The target was a type II methyltransferase, an enzyme that methylates DNA, and the sequence used may be just one domain of it.

Target: MKKDKPVLHPTTLWDFPKQSYGKTPKGDWKFNGVTPAGVIYNLIVRYTKPGDLVVDPMCGSGTTIDVCKEEGRKVIGYDIAPTRPDIIQNDSRKIPLPDNSVDMVFIDPPYGNNVKYSDHPNCIGKISAEKEEFYQELEKVAKEIHRILKPGKIVGWLIGDHWRKKSGFIPVGFKIYQMLEKYFEPVDVVCVVRRNQRSNTKIWEQRALKHNFFLRGFKYLFIMRKPNLT

Starting minibinder: MSEEEKKKLTKEIEELAEEIAKGVTNKAVDKFLEKAEKLFDEGGITDKEAVDALDDLAEAMMDYKNGNIIADFLLETLDKFMKAFRKL

In silico complex, binder last:
Amino acid sequence: MKKDKPVLHPTTLWDFPKQSYGKTPKGDWKFNGVTPAGVIYNLIVRYTKPGDLVVDPMCGSGTTIDVCKEEGRKVIGYDIAPTRPDIIQNDSRKIPLPDNSVDMVFIDPPYGNNVKYSDHPNCIGKISAEKEEFYQELEKVAKEIHRILKPGKIVGWLIGDHWRKKSGFIPVGFKIYQMLEKYFEPVDVVCVVRRNQRSNTKIWEQRALKHNFFLRGFKYLFIMRKPNLT
Amino acid sequence: MSEEEKKKLTKEIEELAEEIAKGVTNKAVDKFLEKAEKLFDEGGITDKEAVDALDDLAEAMMDYKNGNIIADFLLETLDKFMKAFRKL
């Protein structure tokens, strides 16, 4: 018996109350920061057809793989520190695929998340988003995504801003967007609601008010297209 | 806050630190912060090193809950806080 499909959102505000849908769990919902299955679902329904090839170069716990398999898309998931046997070890700054071979890319790069990259030197996930180096290294990833994408196809790039008590607002999303515009044409931008399902205590709200900052309520999903060849 | 209440919260904080060291969970992290904030606010703790260490820990806890850092980073920050806390 199939479970209901995720909602197809017609606006640029996407809110998914459940991590998973359908026949199998999507990713490992017990880990923090797992991409909601509905994000991948909305992208592949809109921008791919069954049988198309989807790539996730930093797939983490494998949400993209699980959604694509259930929805009849071919999929390759890479991660520098694979947690599953169906994930291929790879540093996304060099993706082992031919030019113009992929129908869609999705990427949710972790910032400061070492659990997936702990044994690898120079892992992007270890670089602070306050440093220019972080954006320079992600630009290498963006160039590889551009290379492997077929002309006219899209990458969905999920990323959130940060706030630090010491340095204030870190506009990660704006910096990533400016970098992506060097290689891609904008199709749209979506705000994906963060459900802080494991931070449902008043202590975090009280702390945000005490120190006069906002809890991060959403991530950007940049939907960017590889230009057609001219 | 009475000295008895301070001793109770201190013991609970020590126990939670040991629990977290054995395996980080979001529930244990939330409980730890709740008790530490209560002790510092209601116990009148103003030691700058200890207050700064608590702020650093709370930021790392939020990063962990958001999937931005791994447990090892959180545990390093917890150790730094506990060292400053135990000096009080």

The site combined a target helix bearing I203, W204, R207 and K210 with a basic stretch from R164 to K166 and several nearby loops. All structures and binding effects here came from prediction, and none from experiment.

## Candidate 1

Applied together, E to Q at position 34, D to R at position 63 and N to F at position 66 were predicted to be very detrimental to binding. No reliable pose emerged. Binder D63, in helix 3, had formed a salt bridge with target R164, so an arginine there plausibly brought repulsion. The other two positions had only grazed the target.

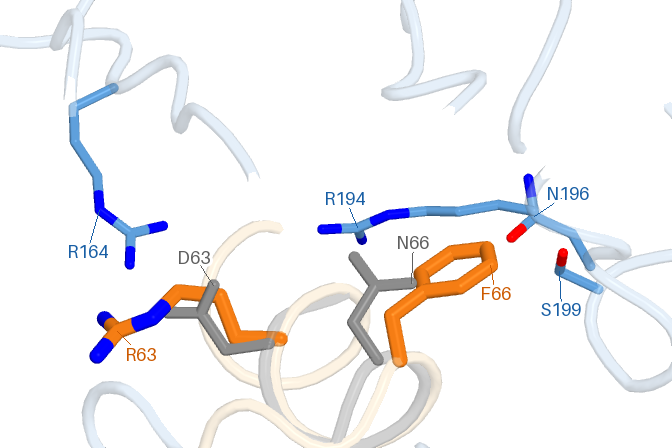
N66F and D63R laid onto the starting pose near target R164, R194 and N196, with old side chains gray, new ones orange and target residues blue. Dashes in these pictures mark polar contacts in a single prediction; the description keeps to bonds found in a majority of the models.

## Candidate 2

With M to Q at position 62 and I to Y at position 70, predicted affinity fell. Binder Q62 still lay against target W204, and the loop residue Y70 gained packing on target K116 and Y117. However, binder E37 lost touch with target I203, and a polar glutamine may have suited the tryptophan less than methionine did.

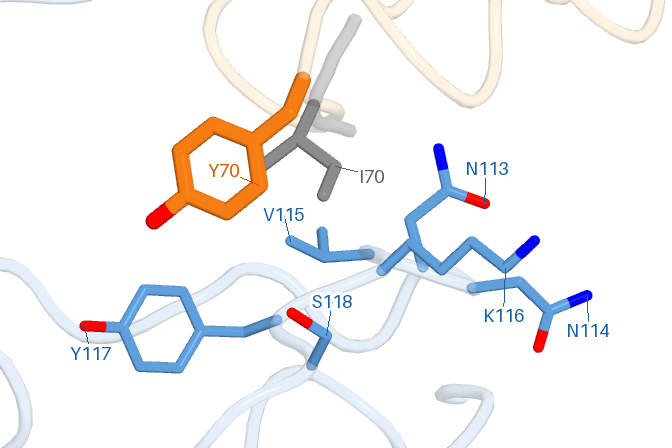
I70Y near target K116, Y117 and S118.

## Candidate 3

The variant with E to D at position 37, D to F at position 63 and F to I at position 73 was expected to bind far less tightly than the incumbent. In helix 2, the shorter binder D37 kept its salt bridge to target R207 but no longer reached K210 or I203. Binder F63 merely rested on target R164, without charge pairing. Those losses probably mattered more than the marginal contact at binder position 73.

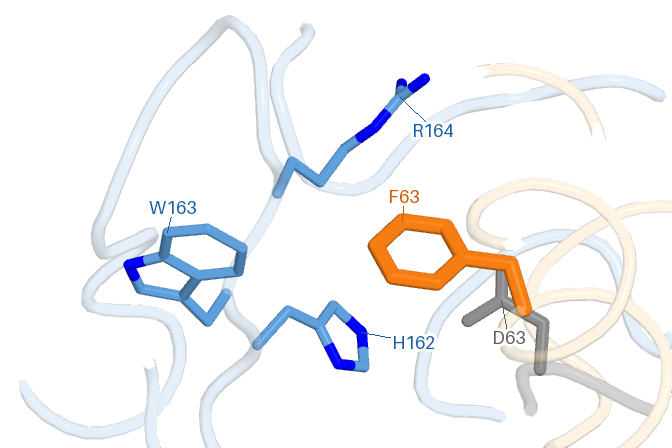
D63F beside target H162, W163 and R164.

## Candidate 4

For L to Y at position 33, K to N at position 65 and N to H at position 66, the computed verdict was much weaker binding. The binder could not be placed with confidence. Its L33 and K65 had both packed against target W204, and a bulky tyrosine and a short asparagine may have spoiled that fit.

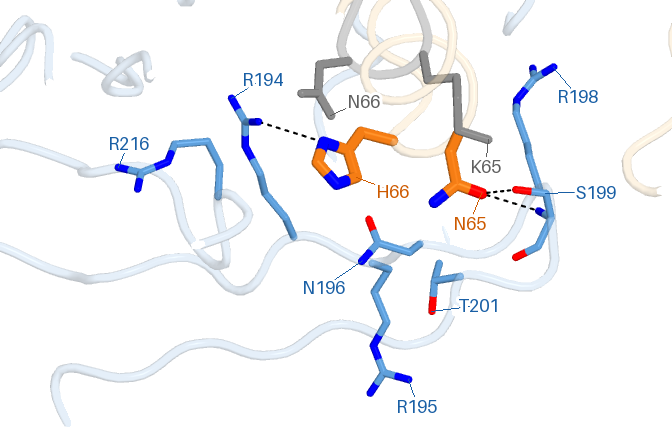
K65N and N66H near target R194, N196 and S199.

## Candidate 5

M to F at position 62 and N to L at position 66 were predicted to harm binding. Binder F62 reached target Q197 and L215 as well as W204, and binder L66 packed on target R194 and R216. Binder E37 again lost target I203, but the mostly richer contacts did not explain the decline.

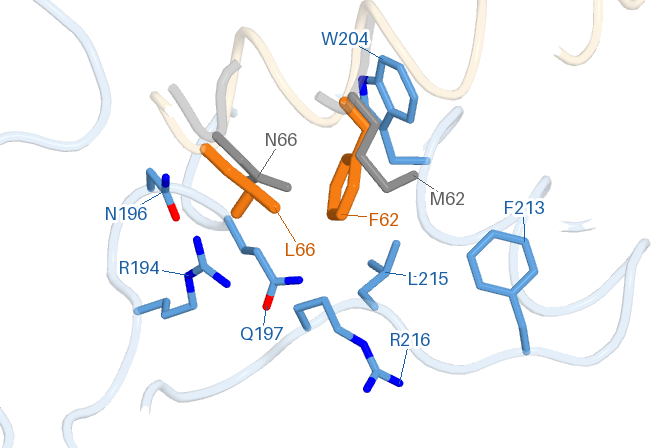
N66L and M62F among target R194, W204, L215 and R216.

## Candidate 6

With L to M at position 33, E to D at position 59 and I to F at position 70, modelled affinity rose. The pose shifted: binder M33 kept target W204 but left I203, D59 retained its hold on target R164 and the K165 backbone, and F70 packed on target N113. Elsewhere, binder D56, N66 and N68 gained contacts with target K166, R194 and H162, respectively. The new seating may have helped, though no substitution could be credited alone. All three were carried forward in the new incumbent.

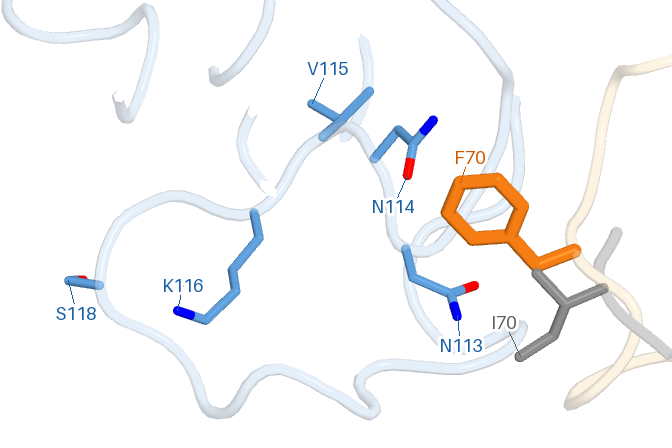
I70F near target N113, V115 and K116.

## Candidate 7

Carrying D to S at position 59 and F to N at position 73, this variant was expected to bind less tightly than the incumbent. Binder S59 only brushed target R164 and K165, losing the backbone hydrogen bond. Binder position 73 had no lasting contact before or after, so removing an acid from this basic patch seemed the likelier cause.

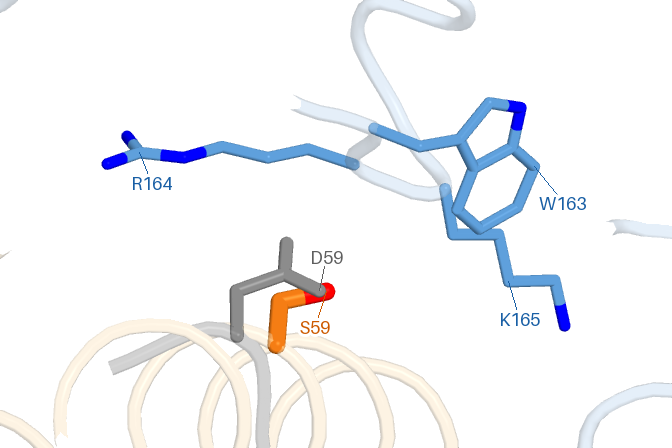
D59S beside target R164 and K165.

## Candidate 8

The verdict on D to Q at position 30 and G to H at position 67 was a steep drop in predicted binding. Binder D30 had hydrogen-bonded to target W204, whereas Q30 packed on target N200 and I203 instead. In the binder's loop, H67 gained a hydrogen bond to target N32 while binder N26 lost its own, apparently a poor trade overall.

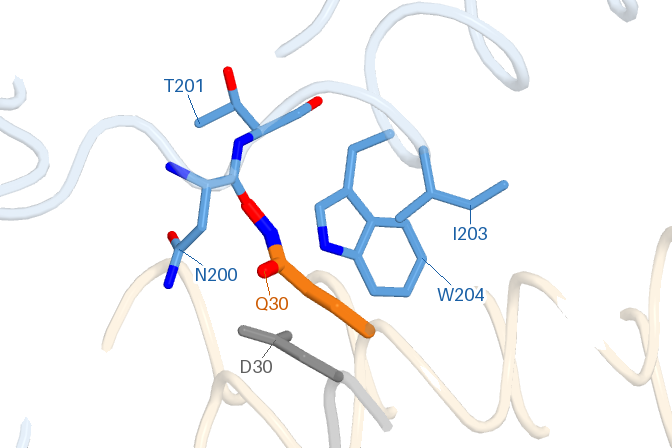
D30Q near target N200, I203 and W204.

## Candidate 9

D to I at position 30, E to K at position 37 and A to P at position 58 were predicted to be severely detrimental. No convincing complex formed. Isoleucine could not make the side-chain hydrogen bond to target W204, lysine put positive charge where target R207 and K210 had met an acid, and proline risked distorting binder helix 3.

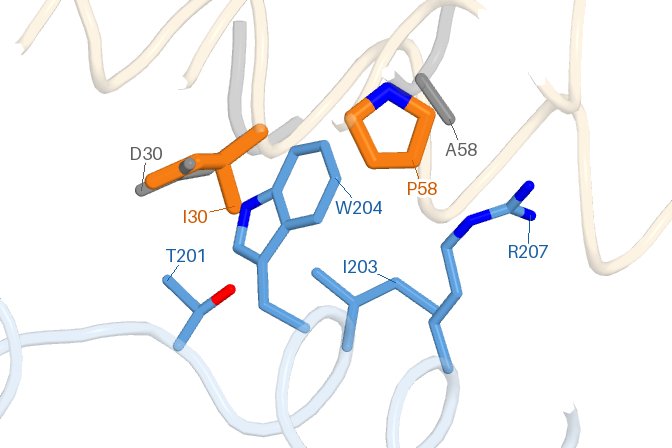
D30I and A58P laid onto the incumbent's pose near target W204 and R207.

## Candidate 10

With N to D at position 26, D to K at position 55 and D to W at position 59, computed affinity fell sharply, leaving no dependable pose. Binder D55 had bridged target K165 and R207, so lysine likely repelled both. The bonds from binder N26 to target N32 and from binder D59 to the target K165 backbone were also at stake.

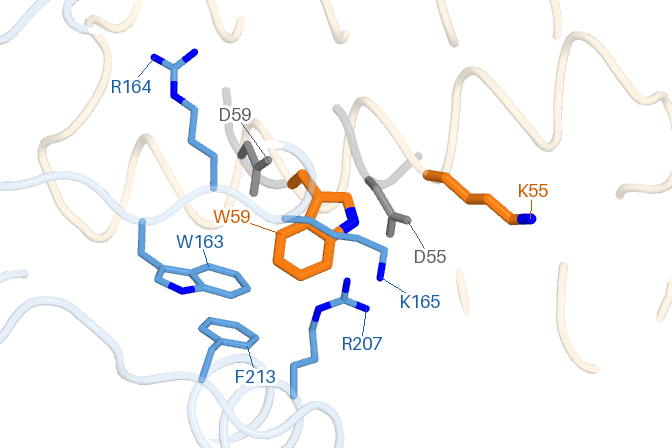
D59W and D55K near target R164, K165 and R207.

## Candidate 11

The variant with E to P at position 34, E to W at position 37 and D to L at position 59 was expected to bind far more weakly than the incumbent. Its placement was uncertain. Hydrophobic side chains had replaced acids facing target R207, K210 and R164, and proline may have disrupted binder helix 2.

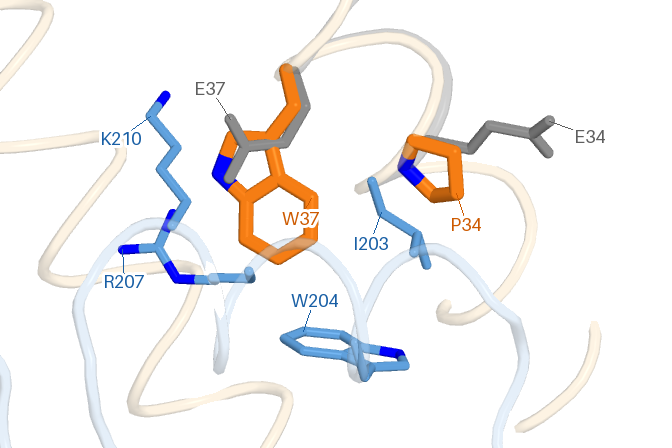
E37W and E34P laid onto the incumbent's pose near target I203, R207 and K210.

## Candidate 12

For D to S at position 63 and Y to W at position 64, the modelled verdict was weaker binding. Binder S63 gave up the salt bridge to target R164. Binder W64 kept its backbone bond to target N32 and added packing there, but binder N26 lost its bond to that residue. The packing apparently could not repay the lost polar contacts.

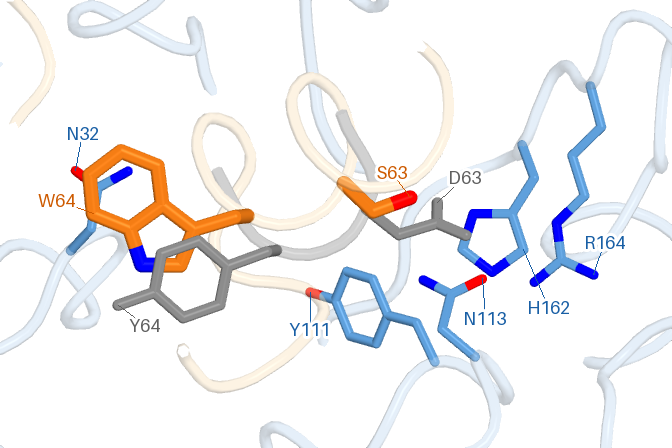
Y64W and D63S near target N32, N113 and R164.

## Candidate 13

M to L at position 33, K to M at position 65 and F to I at position 73 were predicted to hurt binding. Binder L33 recovered target I203 while binder E37 lost it, and binder M65 packed on target R198 as well as W204. Binder I73 stayed clear of the target. These contacts offered no clear explanation.

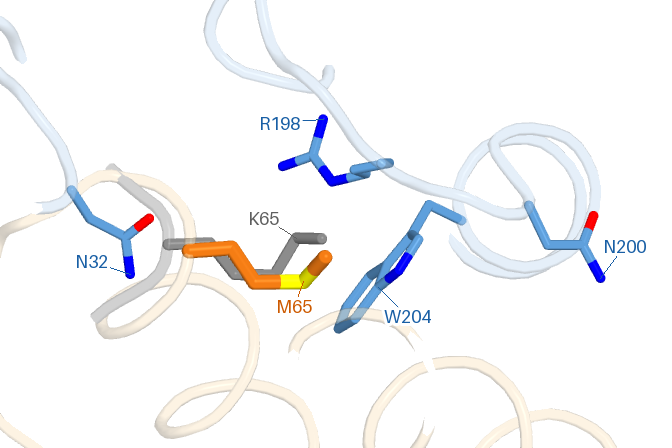
K65M near target R198 and W204.

## Candidate 14

With N to D at position 68 and T to V at position 77, predicted affinity rose. The binder's loop residue 68 kept its packing on target Y111 and H162 but exchanged its hydrogen bonds to them for a salt bridge with target R194. Binder N66 also gained a backbone bond to that arginine. The new charge pair was the likelier cause, although binder V77, away from the interface, might have helped helix 4. Both substitutions entered the new incumbent.

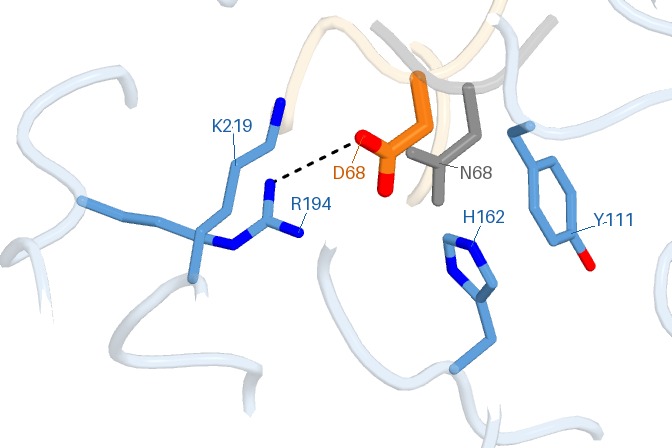
N68D among target Y111, H162 and R194.

## Candidate 15

The variant with V to T at position 51 and F to I at position 73 was expected to bind about as tightly as the incumbent, which stayed in place. Binder position 51 made no persistent contact either way. Binder F73 had by now settled on target N113 and N114, and I73 packed on N113 and V115 instead, suggesting a tolerant edge.

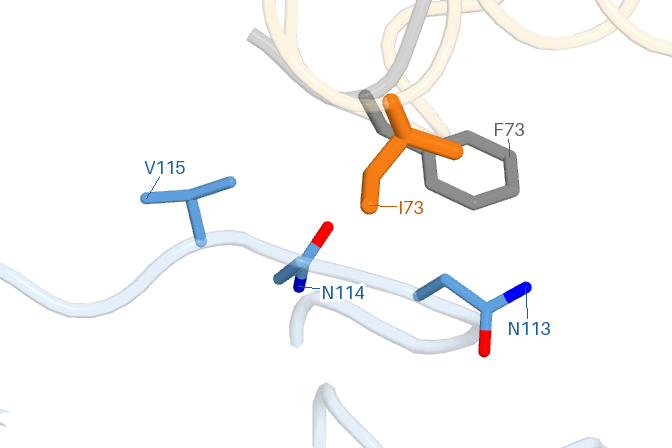
F73I beside target N113, N114 and V115.

## What the predictions favored

Candidate 14 was best overall, with a confidently modelled interface and far better predicted binding than the start. It carried M33, D59, D68, F70 and V77 as its substitutions.

Final sequence: MSEEEKKKLTKEIEELAEEIAKGVTNKAVDKFMEKAEKLFDEGGITDKEAVDALDDLADAMMDYKNGDIFADFLLEVLDKFMKAFRKL

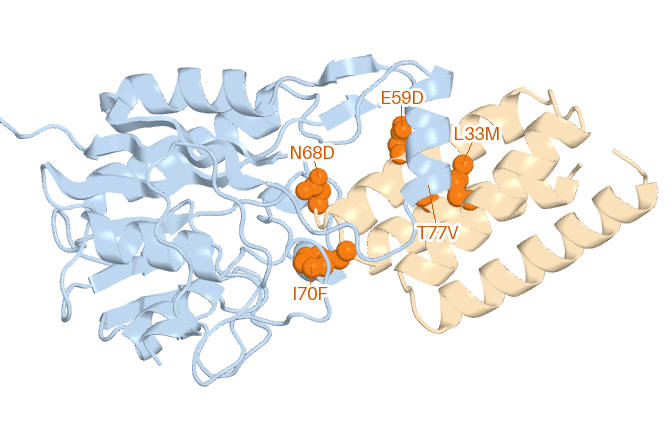
The final complex, with the target pale blue, the binder pale orange and substituted side chains as orange spheres.

Above all, the predictions favored binder acids facing the target's basic residues: E37 and D41 toward K210, E37 and D55 toward R207, D55 toward K165, D56 toward K166, D59 and D63 toward R164, and D68 toward R194. Around target W204, they favored flexible packing from binder M33, M61, M62 and K65, with a hydrogen bond from D30. Binder N26 bonded to target N32, while F70 and F73 supplied hydrophobic cover for target loop residues between N113 and Y117.

The changes to avoid, mostly inferred from combined substitutions, were removing or reversing those acidic charges, shortening binder E37, putting proline in the contact helices, and adding bulk at the expense of polar bonds.